# A helical minibinder against a PIN family toxin

The target is a putative PIN family toxin from a toxin-antitoxin system of an Armatimonadota bacterium.

Target sequence: MPQRVVFDSNVIISAIGWGGKPRQCLSLAQDGKVHGLTCSAILDEVHQKLIQKLRFSTDRAQRYIEALREFLEVISTTGEVKGVCKDPKDEAVLECAVLGKASYLVTGDRDHLLPIREFRGILIVSPAEFLRILESDST

Starting 69-residue minibinder: QNRFLILLAEQVFDKFLEAASKGQLTSEQFERLAELIKELFYYAAQGDYENFNKAFEEFMKILEEAEKQ

This is the structural model for those sequences.
Amino acid sequence: MPQRVVFDSNVIISAIGWGGKPRQCLSLAQDGKVHGLTCSAILDEVHQKLIQKLRFSTDRAQRYIEALREFLEVISTTGEVKGVCKDPKDEAVLECAVLGKASYLVTGDRDHLLPIREFRGILIVSPAEFLRILESDST
Amino acid sequence: QNRFLILLAEQVFDKFLEAASKGQLTSEQFERLAELIKELFYYAAQGDYENFNKAFEEFMKILEEAEKQ
Repeated sequence: MPQRVVFDSNVIISAIGWGGKPRQCLSLAQDGKVHGLTCSAILDEVHQKLIQKLRFSTDRAQRYIEALREFLEVISTTGEVKGVCKDPKDEAVLECAVLGKASYLVTGDRDHLLPIREFRGILIVSPAEFLRILESDST
Repeated sequence: QNRFLILLAEQVFDKFLEAASKGQLTSEQFERLAELIKELFYYAAQGDYENFNKAFEEFMKILEEAEKQ
């Protein structure tokens, strides 16, 4: 069965704006090699960053959000994961992973999410770490 | 499926036009970037994520080099 994976908003933004290992990670969900998960909190943050950081028009940003929903499953969150992080956006990401039964949360956040390393059986990994894990599994 | 890749290719084409309009590109850079744009649309239409990503990375590398000139 394919691994169930949440991508942090910054991984998605990097995949769109710059490519690299974040792009390779997201492509696995596009190709169906992993089961990609998201939630409204993540998608709202992506939408905001596409406009503010990448300077996209609202129309272009909206089209990207629609395209993401074609290959990412949207998980409904309830606010039940609290008190783990200072930033509510990080808590929403963790809740998405918990409720979505993710095996992995892929993030570049070295300050807040990556130091957790593991939360309720969910492995919190960088894009590079995730690619190494999947590469070793395919052998 | 192809929609996300087409959006990326369109975004990259806009970056190419902007760089060209600012006079940032050598003739060699212009020709290579133009070739890569054609490849990106081709790979997007094929759903070829691996070759799309390779072309995307080469495009961004050349554009970054041009911006430093």

The site is mostly helical. Target Ile16, Leu26, Tyr64, Ala67, Leu68 and Phe71 form a hydrophobic patch, bordered by charged residues including Arg23, Asp31, Arg60 and Glu70. Nearby, the target's Gly17-Trp18-Gly19-Gly20 segment offers backbone and one large ring. The binder meets this surface with helices 1 and 3.

All structures and binding outcomes here are computer predictions, not measurements. Each trial modifies the incumbent, the best design so far, and substitutions always refer to the binder.

## Helix 1 along target Arg23 and Tyr64

Trial 1 is p.Leu5Arg/p.Glu57Gln. Leu5 grazes target Arg23 and Gln30, while Glu57, on helix 3, has no stable contact. Against the target, the variant is predicted to perform worse than the starting design. Arg5 forms a salt bridge with target Asp31 but also approaches target Arg23, where repulsion may outweigh the gain.

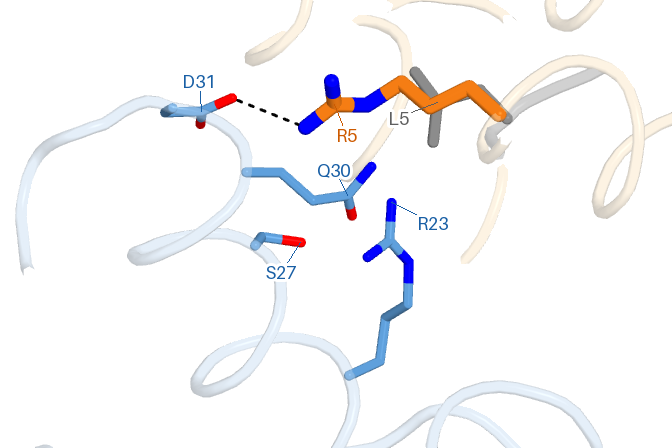
The p.Leu5Arg substitution, with the old side chain in gray, the new in orange, and target Arg23, Ser27, Gln30 and Asp31 in blue. The close-ups each come from a single predicted structure, whose polar contacts are dashed; the discussion ignores those that don't recur across predictions.

Trial 2 is p.Leu7Ser/p.Leu8Pro. Leu7 rests on target Arg63 and Tyr64, and Leu8 on target Ile16, Arg23 and Tyr64. Scoring the pair suggests far poorer predicted binding, and the variant cannot be placed reliably on the target. Serine probably gives up hydrophobic packing, while proline, lacking an amide hydrogen, may disrupt the helix.

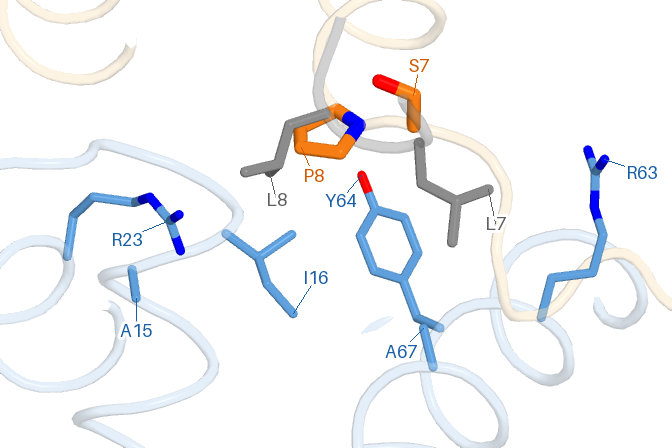
The p.Leu7Ser/p.Leu8Pro variant overlaid on the earlier pose, near target Ile16, Arg23, Arg63 and Tyr64.

Trial 3, p.Leu8Met/p.Lys38Arg, replaces the same Leu8 and a helix 2 lysine outside the interface. The variant is predicted to bind better and becomes the incumbent. Met8 keeps the leucine's partners, including the hydrogen bond between its backbone and target Tyr64. Flexible methionine may fit more comfortably, but the contacts do not explain the gain or assign it to either substitution.

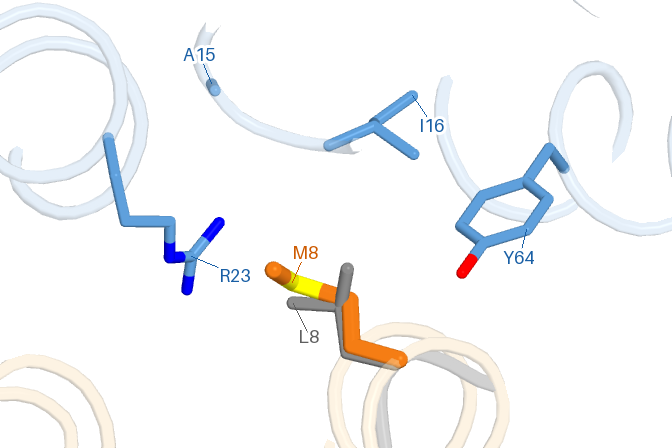
The p.Leu8Met substitution among target Ala15, Ile16, Arg23 and Tyr64.

Trial 4, p.Leu5Phe/p.Glu64Gln, changes the lightly engaged Leu5 and a helix 3 glutamate with no regular partner. The variant is predicted to perform far worse than the incumbent. Phe5 lies against target Gln30, which binder Tyr49 ceases to pack against, and Gln64 brushes target Trp18. The new ring may crowd this edge of the site.

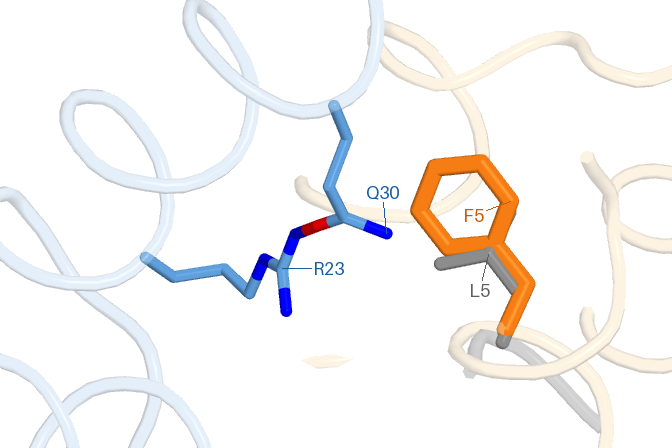
The p.Leu5Phe substitution beside target Arg23 and Gln30.

## The glycine-rich segment and the flanks of helix 1

Trial 5 is p.Phe56Tyr/p.Glu64Asp. Binder Phe56, on helix 3, covers target Gly17, Trp18 and Gly19, while Glu64 is unengaged. Scoring points to much poorer predicted binding. Tyr56 hydrogen-bonds to the backbone of target Ile16 but keeps only Gly19 of its packing partners, and Asp64 finds no partner. Accommodating the hydroxyl may shift the ring.

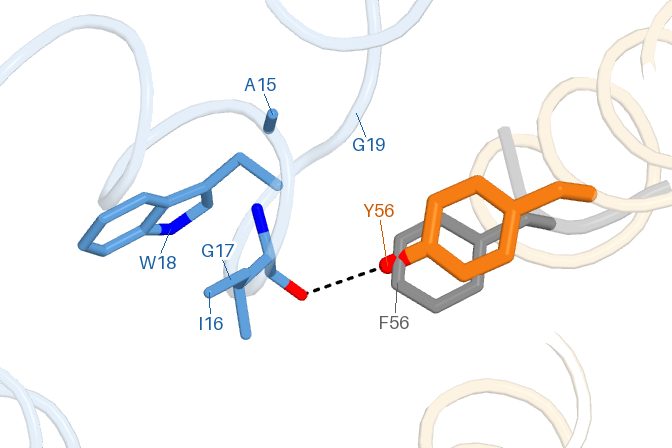
The p.Phe56Tyr substitution against target Ala15 through Gly19.

Trial 6, p.Phe56Tyr/p.Glu57Met, repeats the tyrosine and replaces Glu57, which now grazes target Gly20. This variant is also expected to bind far worse. Met57 is just as peripheral, and Tyr56 makes the same hydrogen bond, this time retaining target Trp18. The shared tyrosine is the likely cause, perhaps because burying its hydroxyl costs more than the bond repays.

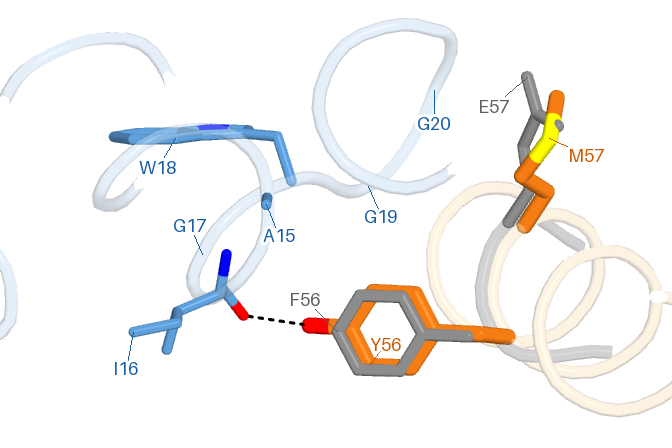
The p.Phe56Tyr/p.Glu57Met pair along target Ala15 through Gly20.

Trial 7, p.Leu5Glu/p.Leu7Phe, changes the leucine skirting target Arg23 and Gln30 and the one resting on target Arg63 and Tyr64. Predicted performance falls below the incumbent's. Yet Glu5 gains a salt bridge to target Arg23 and a hydrogen bond to target Gln30, and Phe7 extends to target Ala67. These contacts do not explain the loss.

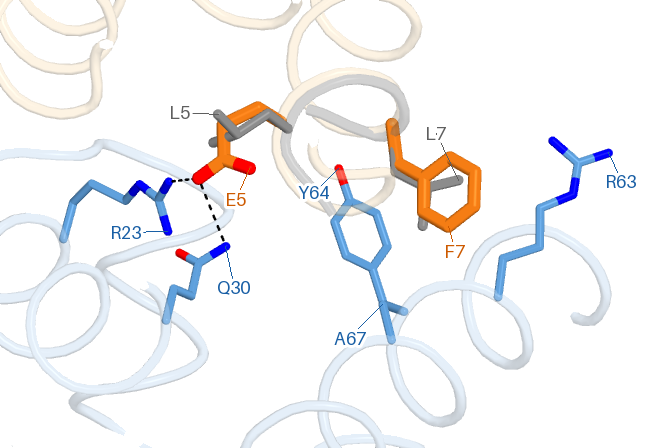
The p.Leu5Glu/p.Leu7Phe pair with target Arg23, Gln30, Arg63, Tyr64 and Ala67.

Trial 8 is p.Arg3Trp/p.Phe56Ile. Arg3 forms salt bridges with target Glu66 and Glu70, and binder Phe56 covers the glycine-rich segment. Scoring suggests far weaker modelled binding, with no dependable bound arrangement. Branched isoleucine may be a poor replacement for a flat ring against backbone, although the change at position 3 could also contribute.

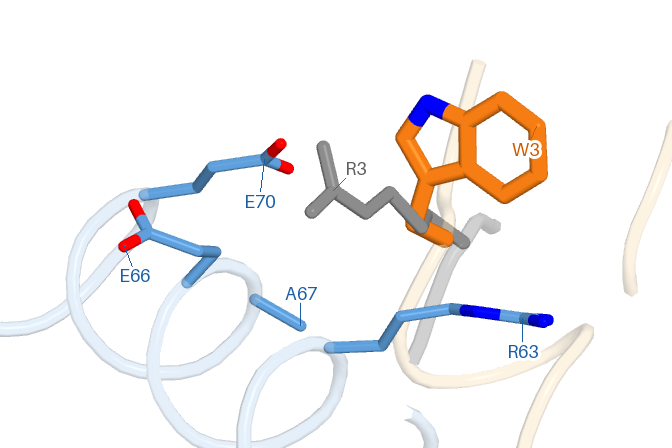
The p.Arg3Trp substitution with target Arg63, Glu66, Ala67 and Glu70.

## Helix 3 and the middle of helix 1

Trial 9 is p.Tyr49Phe/p.Met60Val, both on helix 3. Tyr49 lies across target Ser27, Gln30 and Asp31, and Met60 skims target Gly17 and Trp18. The variant is predicted to bind better, and both substitutions carry forward. Phe49 keeps the same partners, Val60 settles against target Trp18, and binder Glu64 gains a hydrogen bond to that tryptophan. The hydroxyl at position 49 appears dispensable, and compact valine may seat the helix better, but neither effect is isolated.

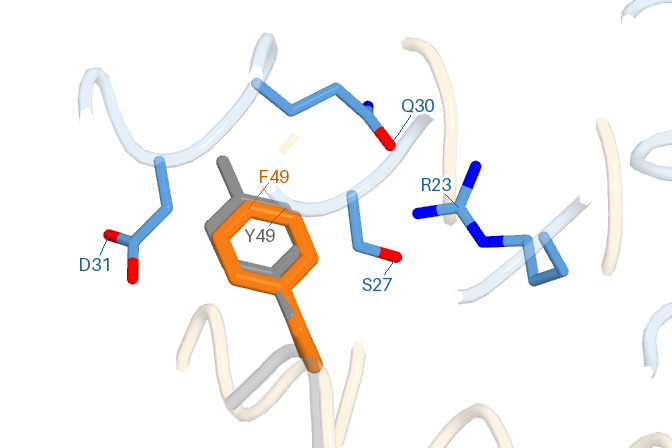
The p.Tyr49Phe substitution beside target Arg23, Ser27, Gln30 and Asp31.

Trial 10 is p.Gln11Thr/p.Glu57Asp. Gln11, on helix 1, hydrogen-bonds to the target's Tyr64 and Ile16 backbone and touches target Phe56 and Arg60. Glu57 grazes target Trp18 and Gly20. Scoring suggests better predicted binding, making this the incumbent. Thr11 retains only the bond to target Tyr64 and the packing with target Phe56, while Asp57 hydrogen-bonds to the backbone of target Gly20. Shorter side chains may help by having less mobility to lose on binding, though either substitution could be responsible.

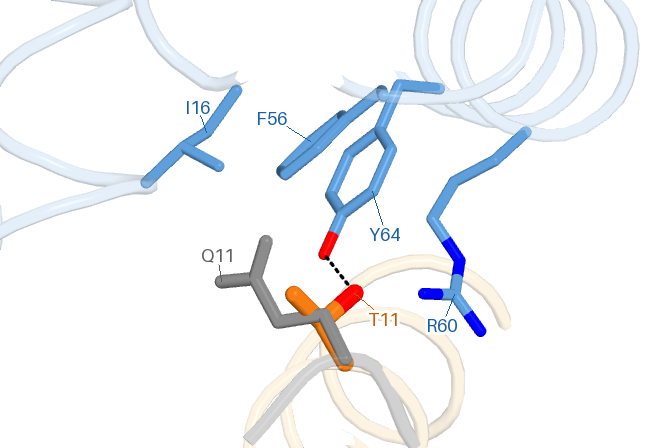
The p.Gln11Thr substitution among target Ile16, Phe56, Arg60 and Tyr64.

Trial 11, p.Phe13Tyr/p.Leu17Ala, alters two helix 1 residues without lasting target contacts. The variant is expected to bind about as well, and the incumbent stays. Neither new side chain engages the target, which probably explains the tolerance.

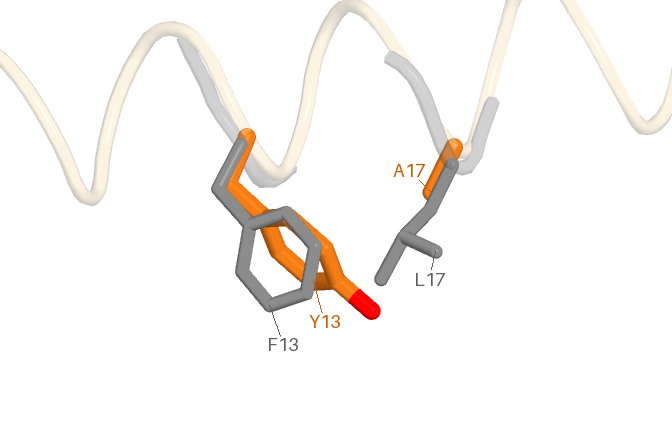
The p.Phe13Tyr/p.Leu17Ala pair, with no target residue near enough to draw.

Trial 12 is p.Asn2Asp/p.Met8Leu. Asn2, in the N-terminal loop, brushes target Gln30, and Met8 contacts target Ile16, Arg23 and Tyr64. The variant is predicted to perform on par with the incumbent and is not adopted. Asp2 hydrogen-bonds to target Gln30, and Leu8 keeps the methionine's partners. Either leucine and methionine are nearly interchangeable here, or Asp2 offsets a difference.

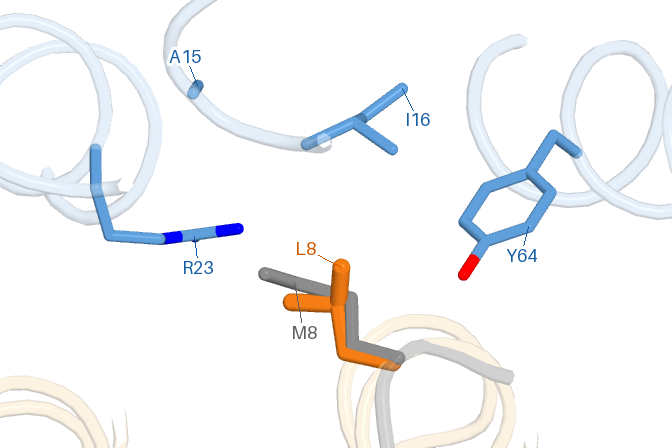
The p.Met8Leu substitution among target Ala15, Ile16, Arg23 and Tyr64.

## The hydrophobic patch and its rim

Trial 13 is p.Phe4Leu/p.Glu64Gln. Phe4, on helix 1, spans the hydrophobic patch, while Glu64 now only grazes target Trp18. Scoring suggests essentially unchanged predicted binding, so the incumbent stands. Leu4 loses target Ile16, Leu26 and Leu68 but keeps target Gln30, Tyr64, Ala67 and Phe71, which apparently suffice. Gln64 stays peripheral, and its tolerance here points to Phe5 as the likelier problem in trial 4.

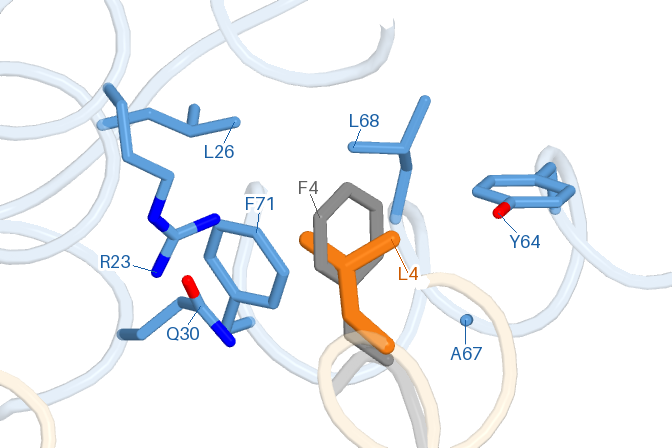
The p.Phe4Leu substitution facing target Leu26, Gln30, Tyr64, Ala67, Leu68 and Phe71.

Trial 14 is p.Leu5Phe/p.Phe49Asp. Leu5 skirts target Arg23 and Gln30, and Phe49 covers target Ser27, Gln30 and Asp31. The variant is predicted to bind far worse. Phe5 presses against both of the leucine's neighbors, while Asp49 touches only target Asp31. Repulsion between the aspartates, lost ring packing and bulk at position 5 may all contribute.

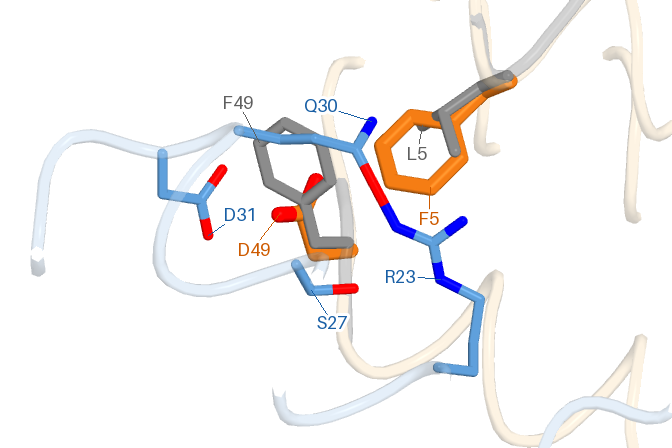
The p.Leu5Phe/p.Phe49Asp pair beside target Arg23, Ser27, Gln30 and Asp31.

Trial 15, p.Phe4Met/p.Leu5Lys, replaces the ring on the hydrophobic patch and the leucine at its rim. Predicted performance is far below the incumbent's. Met4 loses target Ile16 and Leu26, and Lys5 sits near target Arg23. Since Leu4 gives up those contacts without evident cost, charge repulsion is the likelier explanation, echoing trial 1.

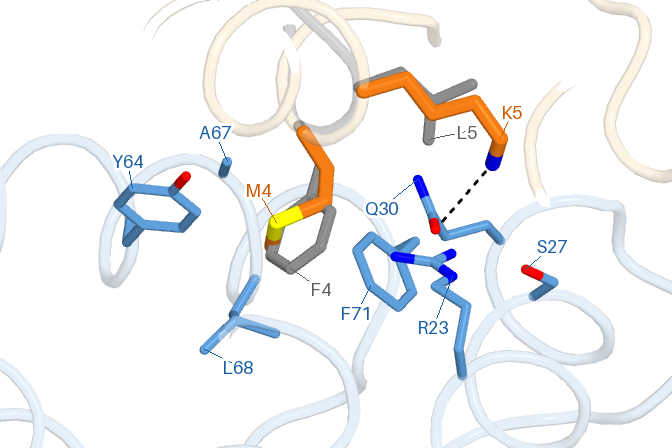
The p.Phe4Met/p.Leu5Lys pair with target Arg23, Gln30, Tyr64, Leu68 and Phe71.

Trial 16 is p.Arg3Phe/p.Glu64Asp. Arg3 pairs with target Glu66 and Glu70 and rests on target Ala67, while Glu64 skims target Trp18. Scoring suggests similar predicted binding, and the incumbent remains. Phe3 keeps only target Ala67, and Asp64 has no stable partner. The salt bridges seem to add little, perhaps because water competes for them. This also strengthens the case that position 56 drives the losses in trials 5 and 8.

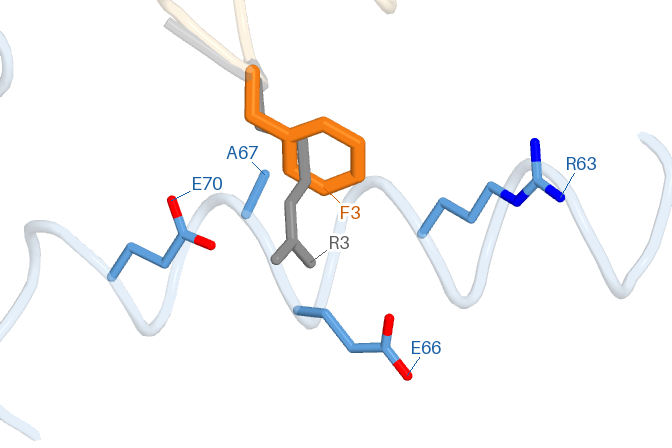
The p.Arg3Phe substitution near target Arg63, Glu66, Ala67 and Glu70.

Trial 17 is p.Leu7Val/p.Val60Ile. Leu7 lies against target Arg63 and Tyr64, and Val60 against target Trp18. The variant is expected to bind far worse. Val7 keeps its packing partners but loses the backbone hydrogen bond to target Tyr64, and Ile60 only brushes target Gly17 and Trp18. Both changes may disturb a close fit, and a new salt bridge from binder Glu10 to target Arg63 does not compensate.

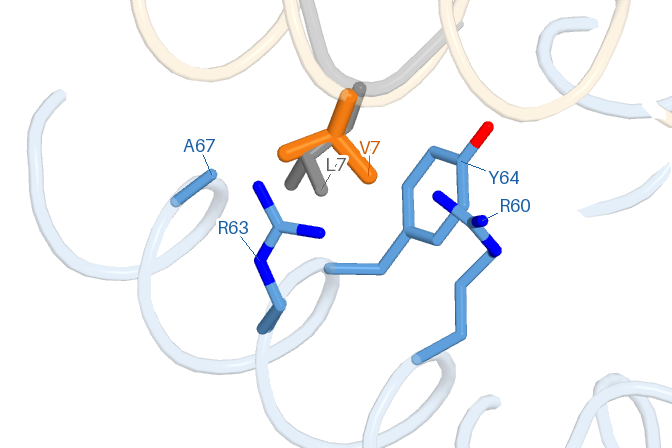
The p.Leu7Val substitution beside target Arg60, Arg63, Tyr64 and Ala67.

## The whole interface

The best design comes from trial 10 and carries p.Leu8Met/p.Gln11Thr/p.Lys38Arg/p.Tyr49Phe/p.Glu57Asp/p.Met60Val. It is predicted to bind far better than the starting design, with a confidently modelled interface.

Final sequence: QNRFLILMAETVFDKFLEAASKGQLTSEQFERLAELIRELFYYAAQGDFENFNKAFDEFVKILEEAEKQ

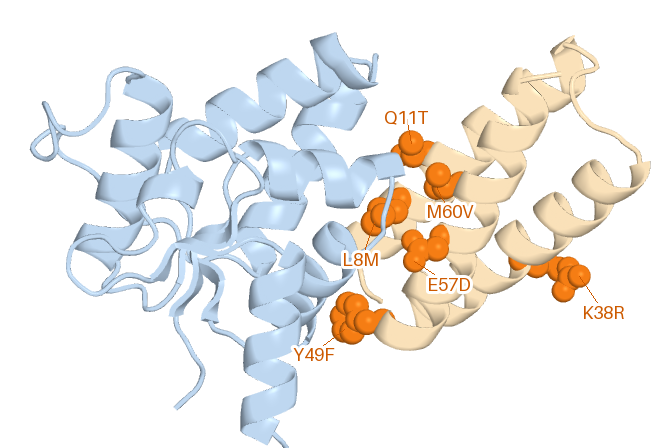
The final complex, with the target in pale blue, the binder in pale orange, and side chains that differ from the start as orange spheres.

On helix 1, the predictions favor a hydrophobic face around target Tyr64: phenylalanine or leucine at position 4, leucine at 7, and methionine or leucine at 8. Binder Thr11 hydrogen-bonds to that tyrosine. On helix 3, they favor phenylalanines at 49 and 56, a short aspartate at 57 reaching the target backbone, and compact valine at 60 against target Trp18. The gains arise in pairs, so individual credit remains uncertain. Binder Asp14 pairs with target Arg60, and binder Asn53 bonds to target Arg23 and Ser27, but neither is tested by substitution.

Binder positions 2, 3, 13, 17 and 64 appear more permissive. The predictions favor keeping leucine at 5 despite its light contact, since every variant with a charge or ring there fares worse. They also argue against proline at 8, serine, valine or phenylalanine at 7, an acid at 49 facing target Asp31, and tyrosine or isoleucine at 56, where a plain, flat ring seems best suited to the target's glycine-rich surface.